The target is an HTH gntR-type domain-containing protein from Streptomycetaceae.

Target sequence: MAEYEWQRIARTIEEEIRSGRIPPGGALPGIVRLAEARGVADRTVRRALRDLRERGLIETLPHKGSFVVDPLPSTTAPEADQPSG

Starting antibody Fv, numbered sequentially along each chain: VH: EVQLQESGPSLVKPSQTLSLTCSVTGDSVTRRFWSWIRKFPGNKLEYMGYITFNGNTDYHPSLKSRISITRDTSKNQYYLQLNSVTTEDTATYYCARFQPFYWGQGTSVTVSS VL: DIVLTQSPATLSVTPGDSVSLSCRASQSVSDELHWYQQKSHESPRLLIKYGDTLNSGIPSRFSGSGSGTDFTLSINSVETEDFGMYFCQQYDYWPLTFGGGTKLEIK

Backbone model:
């Protein structure tokens, strides 16, 4: 098996972020709604969101949810270390 | 690398306003979230609040009536303002990049007449 | 507010001993629990994130375990540089909270 469920969830959310379907500064759906929509357990979504946070694509606030970083990091950097002009 | 440096007065009188500056290098205050945290005598830590990349803020409920966190994107700095201080606000104050926290060096503030 | 209770408050050991530090949350914080070390006159340093993940650059003698309400930081064969304060911090509920700390000191 080449990909765990949480990896698939992280990848598809990243695609939505990179395509602009979830724009910079935009909110992701909550963990419960994502888990229901994707047919996975809450912990699977939580693991996917952790991956996206570690890679600098989102920030998460308790009781407020997860948000796409603005501006987005460069795809050539390992983290969000490039400022946007 | 990201570096955070606190600056401001080391002594403030009761009832006055404490104002601190965090100077950020190696990252932009318009990215990620930026925090103020304080450590009291006796090693108790309190998370005071944050400012987001959009400029929105959220504060510890016990401080909400007297705290303000702001930023100046042109100077790449963000600020703490704490009104109506008492001796119980004596602490070491840290700025920190939100999450995981990357902490500044801290600045010691004493509130005394 | 989520209360994080760290025990023991003070732990006196000799270098070479192995130790475990406890952090108990008043309700589940899932895996959103982080451990920091703070030595005298230094800023806190992140050791363990998400309960069990060693931060980059941290010696492998440090490890974390637990989830939900009960978390443990373990130091295998304490070195003299390890003495100082250790704090847990939860990120699952607002406001964010810290434990009261465990002081690791030389016996």
């Amino acid at each position: 098996m080449a990909e765990y469920e949480w990896q698939r969830i992280a990848r598809t959310i990243e695609e939505e972020i990179r395509s602009g379907r979830i724009p910079p500064g935009g909110a992701l759906p909550g963990i419960v709604r994502l888990a229901e929509a994707r047919g996975v357990a809450d912990r699977t979504v939580r693991r996917a969101l952790r991956d996206l946070r570690e890679r600098g694509l989102i920030e998460t606030l308790p009781h407020k949810g997860s948000f796409v970083v603005d501006p987005l990091p460069s795809t050539t950097a390992p983290e969000a270390d490039q400022p946007s002009g | 690398e990201v570096q955070l440096q606190e600056s401001g007065p080391s002594l403030v009188k009761p009832s006055q306003t404490l104002s601190l500056t965090c100077s950020v290098t190696g990252d932009s205050v318009t990215r990620r979230f930026w925090s103020w945290i304080r450590k009291f005598p006796g090693n108790k830590l309190e998370y005071m609040g944050y400012i987001t990349f959009n400029g929105n803020t959220d504060y510890h409920p016990s401080l909400k009536s007297r705290i303000s966190i702001t930023r100046d994107t042109s100077k790449n700095q963000y600020y703490l303002q704490l009104n109506s201080v008492t001796t119980e606000d004596t602490a070491t104050y840290y700025c920190a990049r939100f999450q995981p926290f990357y902490w500044g060096q801290g600045t010691s503030v004493t509130v005394s007449s | 507010d989520i209360v994080l209770t760290q025990s023991p408050a003070t732990l006196s050991v000799t270098p070479g001993d192995s130790v475990s530090l406890s952090c108990r949350a008043s309700q589940s914080v899932s895996d959103e629990l982080h451990w920091y070390q703070q030595k005298s006159h230094e800023s806190p340093r992140l050791l363990i994130k998400y309960g069990d993940t060693l931060n980059s650059g941290i010696p492998s003698r440090f490890s974390g375990s637990g989830s939900g309400t009960d978390f443990t930081l373990s130091i295998n064969s304490v070195e003299t540089e390890d003495f100082g304060m250790y704090f847990c911090q939860q990120y699952d509920y607002w406001p964010l909270t810290f434990g009261g700390g465990t002081k690791l000191e030389i016996k």

All structures and binding outcomes here are computed predictions, and none comes from an assay.

The first mutant is light-chain Y50K. The tyrosine, in CDR-L2, lies against target R50 and E54 and hydrogen-bonds to E54. When introduced into this binder, Y50K is predicted to impair binding severely, so the starting design remains the baseline. The mutant cannot be placed on the target with confidence. Lysine could in principle pair with E54, but it probably suffers from losing the ring and bringing a positive charge near target arginines.

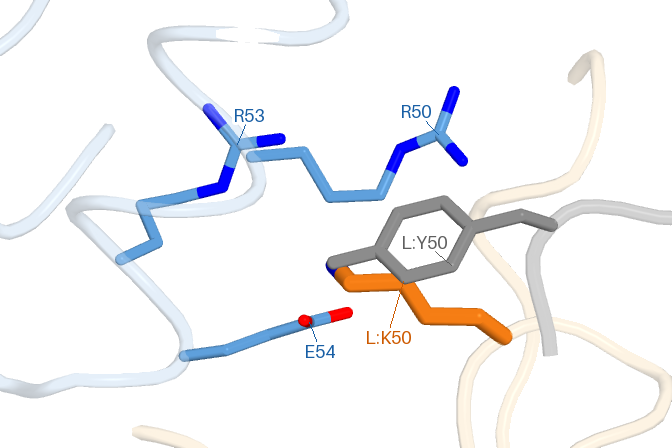
Light-chain Y50K beside target R50, R53 and E54, with the old side chain in gray, the new one in orange and target residues in blue. Here and below, any dashes link polar atoms that lie close in one sampled model; only those that persist from model to model count as bonds in the text.

Next comes light-chain Y93N in CDR-L3, where the tyrosine rests on target H63. Predicted affinity stays about level, and the baseline is unchanged. The asparagine only grazes target P62, while light-chain D92 gains a salt bridge to target R46. Either the ring contributes little or the new bridge makes up for it.

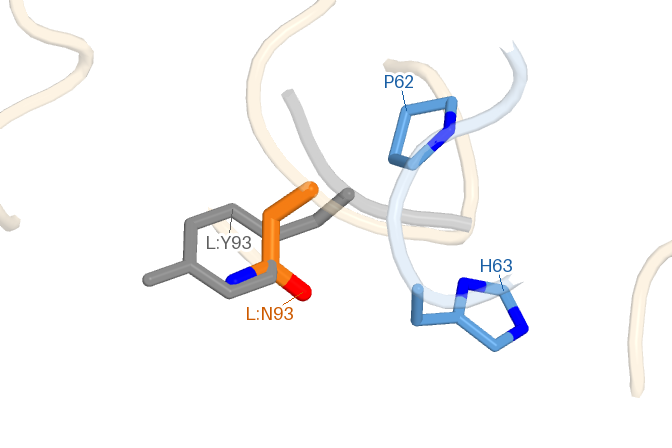
Light-chain Y93N with target P62 and H63.

Light-chain S30H replaces a CDR-L1 serine that has no steady contact with the target. The predicted outcome is an improvement, and this mutant becomes the baseline. The histidine packs against target R46, suggesting that its ring reaches a surface that serine is too short to use. Target H63 also changes partners, leaving light-chain Y93 to lie against heavy-chain Y50 and hydrogen-bond to heavy-chain D58. Light-chain T53 gains a hydrogen bond to target R50.

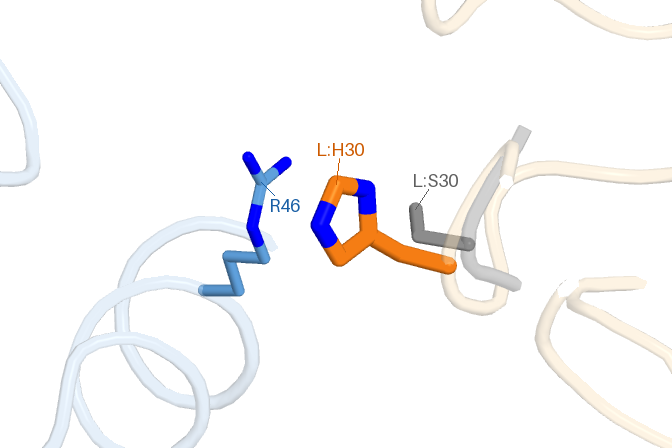
Light-chain S30H with target R46.

Light-chain H30E exchanges that histidine, which sits against target R46, for glutamate. This renders the binder far less potent in the prediction, and H30 stays. The glutamate still lies against R46 but forms no salt bridge, and light-chain L96 loses contact with target P62. The contacts do not fully explain so large a drop. Another acid may be unwelcome beside light-chain D31 and E32, even with an arginine in reach.

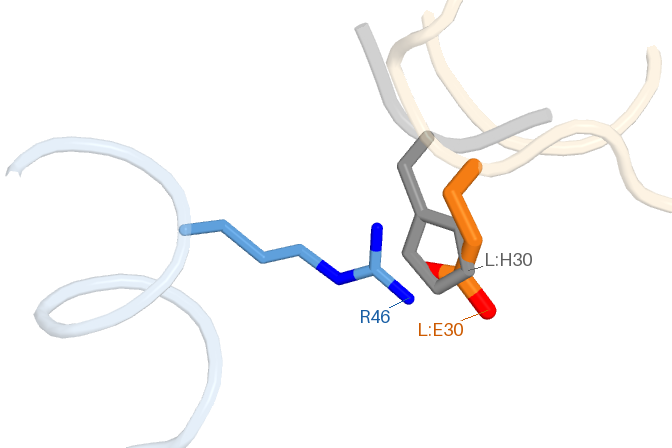
Light-chain H30E with target R46.

In light-chain E32Y + Y93F, the CDR-L1 glutamate starts out salt-bridged to target R53, and the tyrosine only brushes target P62. Together the substitutions are predicted to impair binding, and neither is kept. Y32 lies against target R46 instead, and F93 remains marginal. Light-chain H30 gains a hydrogen bond to R46 and light-chain W94 meets P62, but the bridge from light-chain D92 to R46 and the contact of heavy-chain Y50 with target H63 disappear. Losing the charge pair with R53 is a plausible cause, though E32Y is not tested alone.

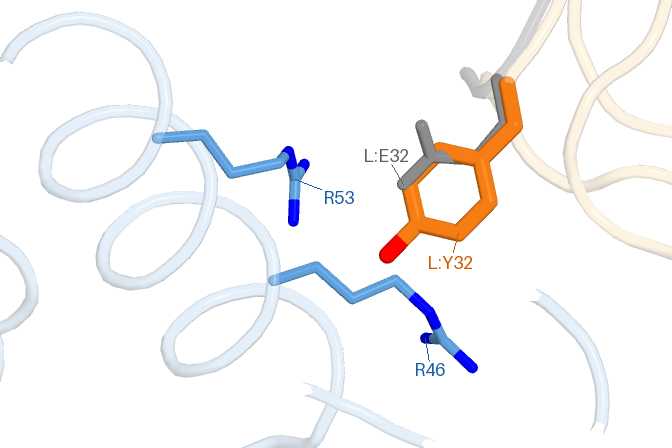
Light-chain E32Y with target R46 and R53.

Heavy-chain R31M + light-chain Y91E alters a CDR-H1 arginine resting on target P71 and a CDR-L3 tyrosine that now only skims target R53 and P62. Predicted affinity falls sharply, and the baseline stands. No reliable pose emerges, so there are no new contacts to read. Removing a positive charge and adding an acid near an already acidic CDR-L1 may upset the charge balance, but the two effects cannot be separated.

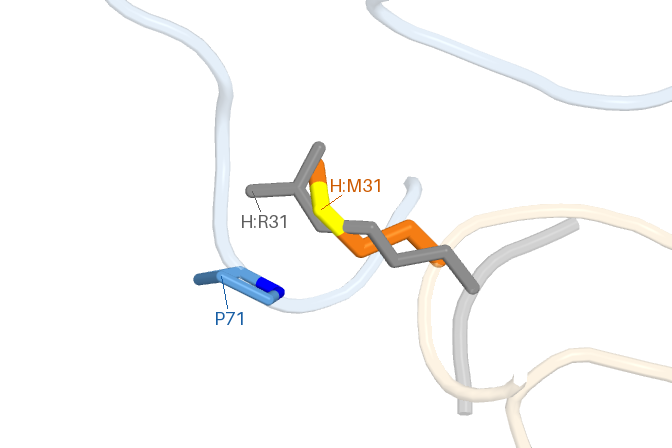
Heavy-chain R31M with target P71.

The next mutant is heavy-chain F98Y + light-chain D31E. The CDR-H3 phenylalanine lightly touches target E59, T60 and L61, and the CDR-L1 aspartate forms a salt bridge with target R50. The computed result is better binding, and both substitutions enter the baseline. Y98 packs on L61 and hydrogen-bonds to the backbone of T60, while E31 pairs with target R43 instead of R50. Light-chain W94 gains contact with target P62, whereas heavy-chain R31 leaves P71 and light-chain T53 loses its bond to R50. The edge of a strand can offer free backbone groups to a hydroxyl, which makes Y98 an attractive explanation, but the longer acid may share the credit.

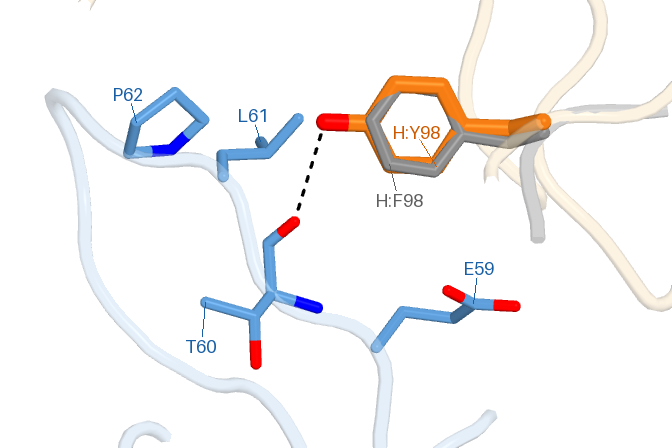
Heavy-chain F98Y with target E59, T60, L61 and P62.

Light-chain Y93S shrinks the tyrosine that brushes target P62. It leaves the binder neither more nor less potent in the prediction and is not carried forward. Serine grazes P62 just as lightly. Light-chain T53 regains its hydrogen bond to target R50 as light-chain D92 loses its bridge to R46. The ring at position 93 appears to bear little load.

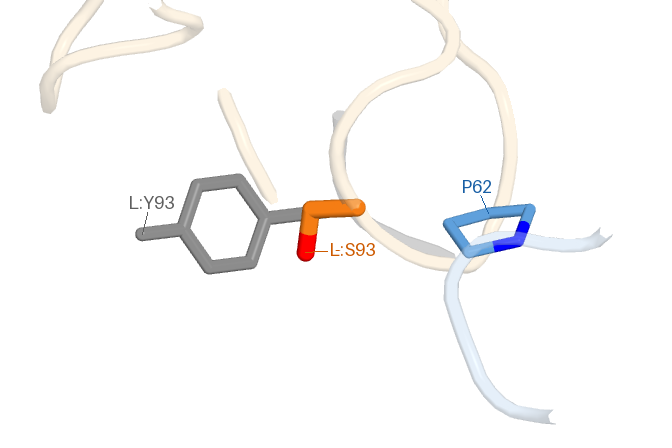
Light-chain Y93S with target P62.

Light-chain N55H + Y91S replaces a CDR-L2 asparagine with no steady target contact and the tyrosine that skims target R53 and P62. The pair is predicted to improve binding and becomes the baseline. H55 makes no steady contact either, and S91 only grazes P62. The gains lie elsewhere: heavy-chain R31 returns to target P71, heavy-chain F53 meets target F67, and light-chain K49 packs against target E54, although light-chain W94 and L96 leave P62. A smaller, uncharged residue at 91 may let the binder settle differently, but neither substitution can be credited alone.

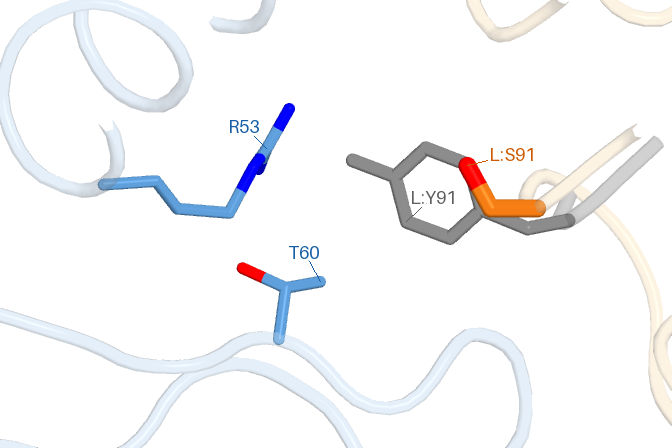
Light-chain Y91S with target R53 and T60.

Heavy-chain F101Y + light-chain Y93S changes two residues in faint contact, the CDR-H3 phenylalanine with target E54 and the tyrosine with target P62. Predicted affinity goes down, and the baseline is retained. Y101 hydrogen-bonds to E54 and S93 stays peripheral, but heavy-chain R32 loses its salt bridge to target E59 and heavy-chain Y98 loses its bond to the T60 backbone. Since Y93S alone was neutral on an earlier baseline, suspicion falls on F101Y, whose new bond may pull the heavy chain out of position.

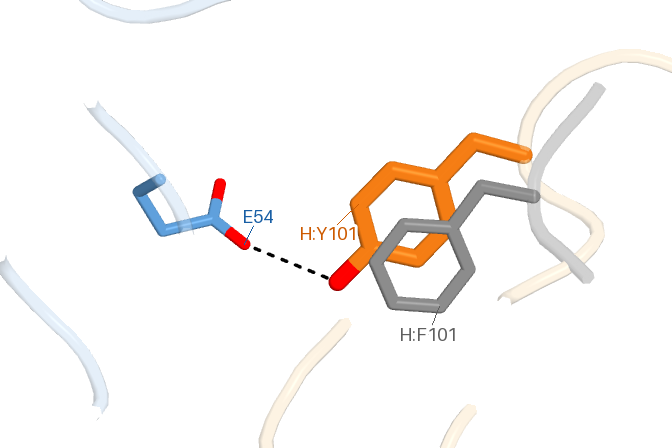
Heavy-chain F101Y with target E54.

Light-chain Y50D replaces the tyrosine that now lies against target R50 and E54 and hydrogen-bonds to R53 and E54. The predicted outcome is a decline, so the tyrosine stays. Aspartate keeps contact with R50 but puts its negative charge close to E54. Packing is also lost between light-chain K49 and E54, and between heavy-chain F53 and target F67. Taken with Y50K, this suggests that a patch of mixed charge suits a neutral, hydrogen-bonding ring better than a charge of either sign.

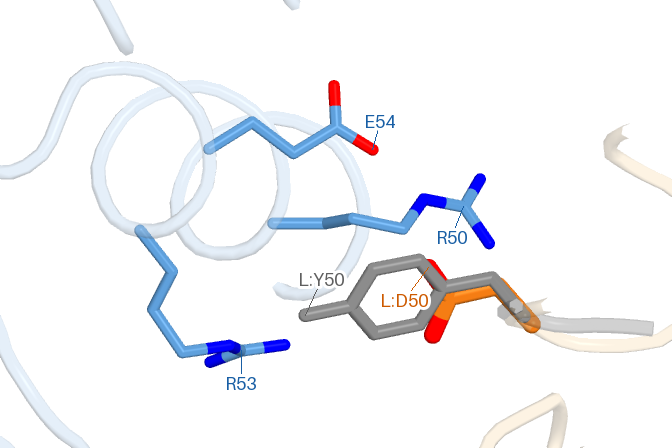
Light-chain Y50D with target R50, R53 and E54.

Heavy-chain Q99N + F101Y alters two CDR-H3 residues that just reach target R53 and E54, respectively. The combination renders the binder less potent in the prediction and is set aside. The shorter N99 has no steady contact, Y101 again bonds to E54, and heavy-chain F53 comes away from target F67. The added hydrogen bond apparently does not cover the losses.

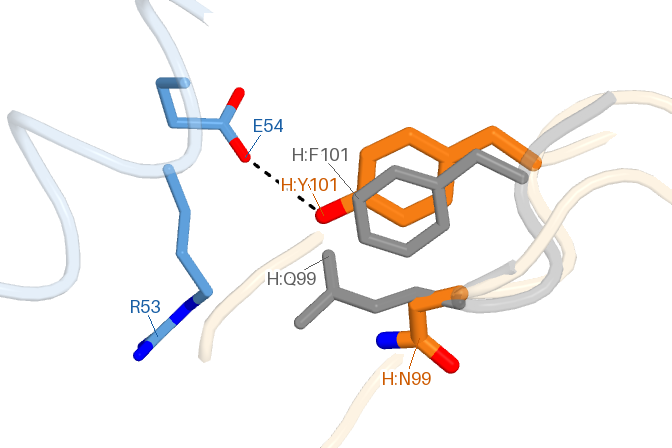
Heavy-chain Q99N + F101Y with target R53 and E54.

Heavy-chain D58G removes a CDR-H2 side chain that hydrogen-bonds to target H63 and forms a salt bridge with K64. It is predicted to have essentially no effect on binding, and the baseline keeps D58. Glycine makes no steady contact, so these interactions seem dispensable. Polar contacts on an exposed loop often gain little over the contacts with water that they replace.

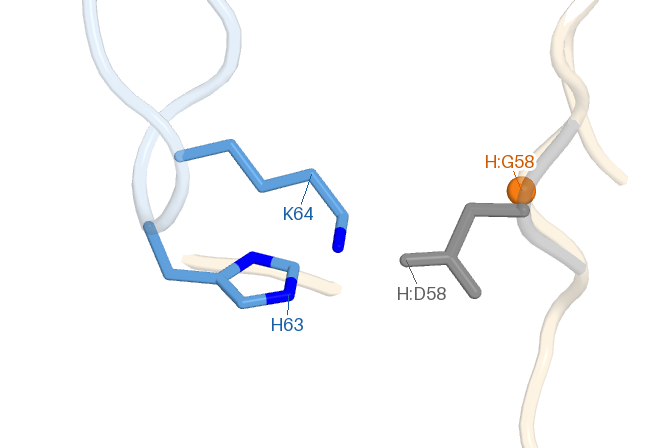
Heavy-chain D58G with target H63 and K64.

In heavy-chain F101Y + light-chain G51A, the phenylalanine starts in slight contact with target E54, and the CDR-L2 glycine has no steady contact. Computed affinity drops, and neither substitution is adopted. A51 stays clear of the target, while Y101 bonds to E54 and heavy-chain Y98 again loses its bond to the T60 backbone. F101Y has now accompanied a decline with three different partners, which makes it the likely liability, although it is never isolated.

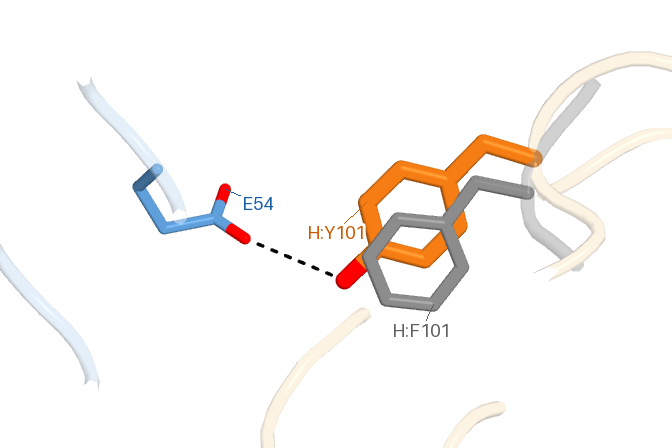
Heavy-chain F101Y with target E54.

Light-chain Y93H puts a different ring in place of the tyrosine grazing target P62. The prediction shows no real change in binding, and the baseline holds. Histidine grazes P62 too. Heavy-chain F53 trades contact with target G25 for E59, and light-chain Y50 loses its hydrogen bond to R53. As with asparagine and serine, position 93 seems too peripheral to matter much.

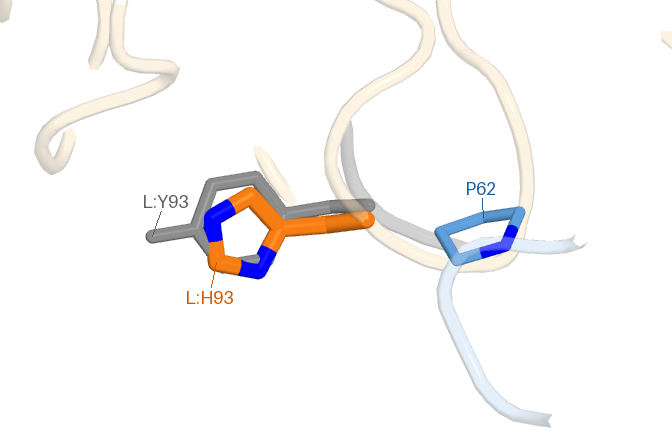
Light-chain Y93H with target P62.

Heavy-chain Q99W + light-chain Y93R replaces the glutamine that just reaches target R53 and the tyrosine that brushes P62. This renders the binder less potent in the prediction, and the mutant is dropped. W99 packs against R53, and R93 stays marginal. Heavy-chain F33 gains a backbone hydrogen bond to target E59 and contact with F67, and light-chain L96 returns to P62. These added contacts do not explain the decline. Tryptophan may crowd the site, or arginine may be unwelcome near the target's basic residues.

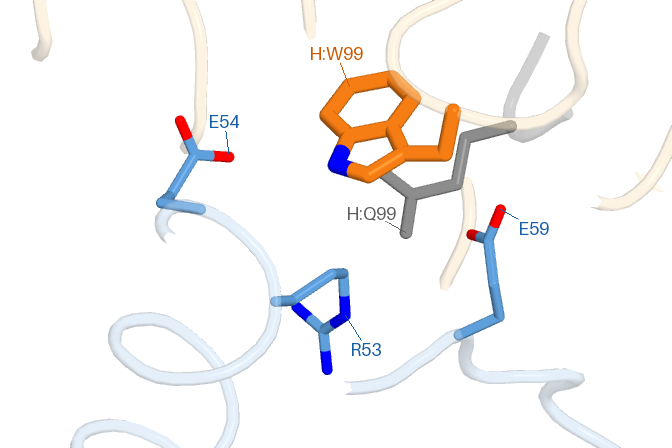
Heavy-chain Q99W with target R53, E54 and E59.

The best design overall carries heavy-chain F98Y and light-chain S30H + D31E + N55H + Y91S. It is predicted to bind far better than the starting design, with a confidently modelled interface.

Final sequence: VH: EVQLQESGPSLVKPSQTLSLTCSVTGDSVTRRFWSWIRKFPGNKLEYMGYITFNGNTDYHPSLKSRISITRDTSKNQYYLQLNSVTTEDTATYYCARYQPFYWGQGTSVTVSS VL: DIVLTQSPATLSVTPGDSVSLSCRASQSVHEELHWYQQKSHESPRLLIKYGDTLHSGIPSRFSGSGSGTDFTLSINSVETEDFGMYFCQQSDYWPLTFGGGTKLEIK

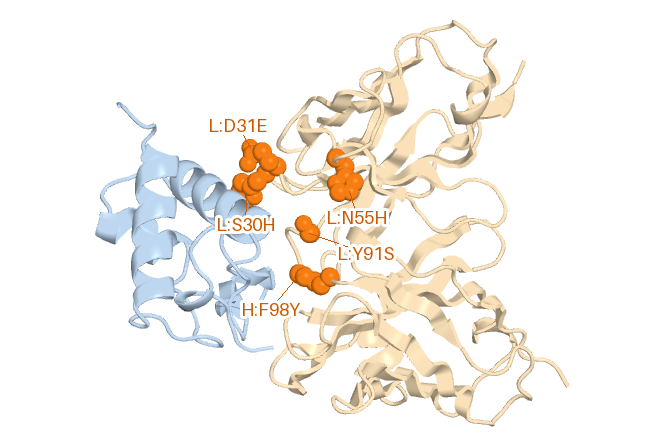
The whole final complex, with the target in pale blue, the binder in pale orange and the side chains that differ from the start as orange spheres.

Against the target's charged helical face, the predictions favor a light chain that mixes rings with well-placed charges. Light-chain H30 packs on and hydrogen-bonds to target R46, and light-chain Y50 spans R50, R53 and E54. The modelled interface also retains an acid at light-chain 32 for R53 and a lysine at light-chain 49 for E54.

Along the target's strands, the favored design relies on heavy-chain aromatics: F33 and Y50 on L61, Y98 on L61 with a hydrogen bond to the T60 backbone, and F53 on G25 and F67 through V69. Heavy-chain R32 pairs with target E59, heavy-chain R31 rests on P71, and heavy-chain Y50 and light-chain W94 meet H63. Several of these positions are never varied, so their roles rest on the modelled structure alone. Light-chain 91 accommodates a small neutral residue, light-chain 93 accepts several uncharged ones, and heavy-chain D58 appears optional.

The predictions argue against lysine or aspartate at light-chain 50 and glutamate at light-chain 30. Less certainly, because these come only in pairs, they disfavor tyrosine at heavy-chain 101, replacing heavy-chain Q99 or light-chain E32, and combining heavy-chain R31M with light-chain Y91E. Throughout, they favor a new contact only when it suits the surrounding charges and the fit of the interface as a whole.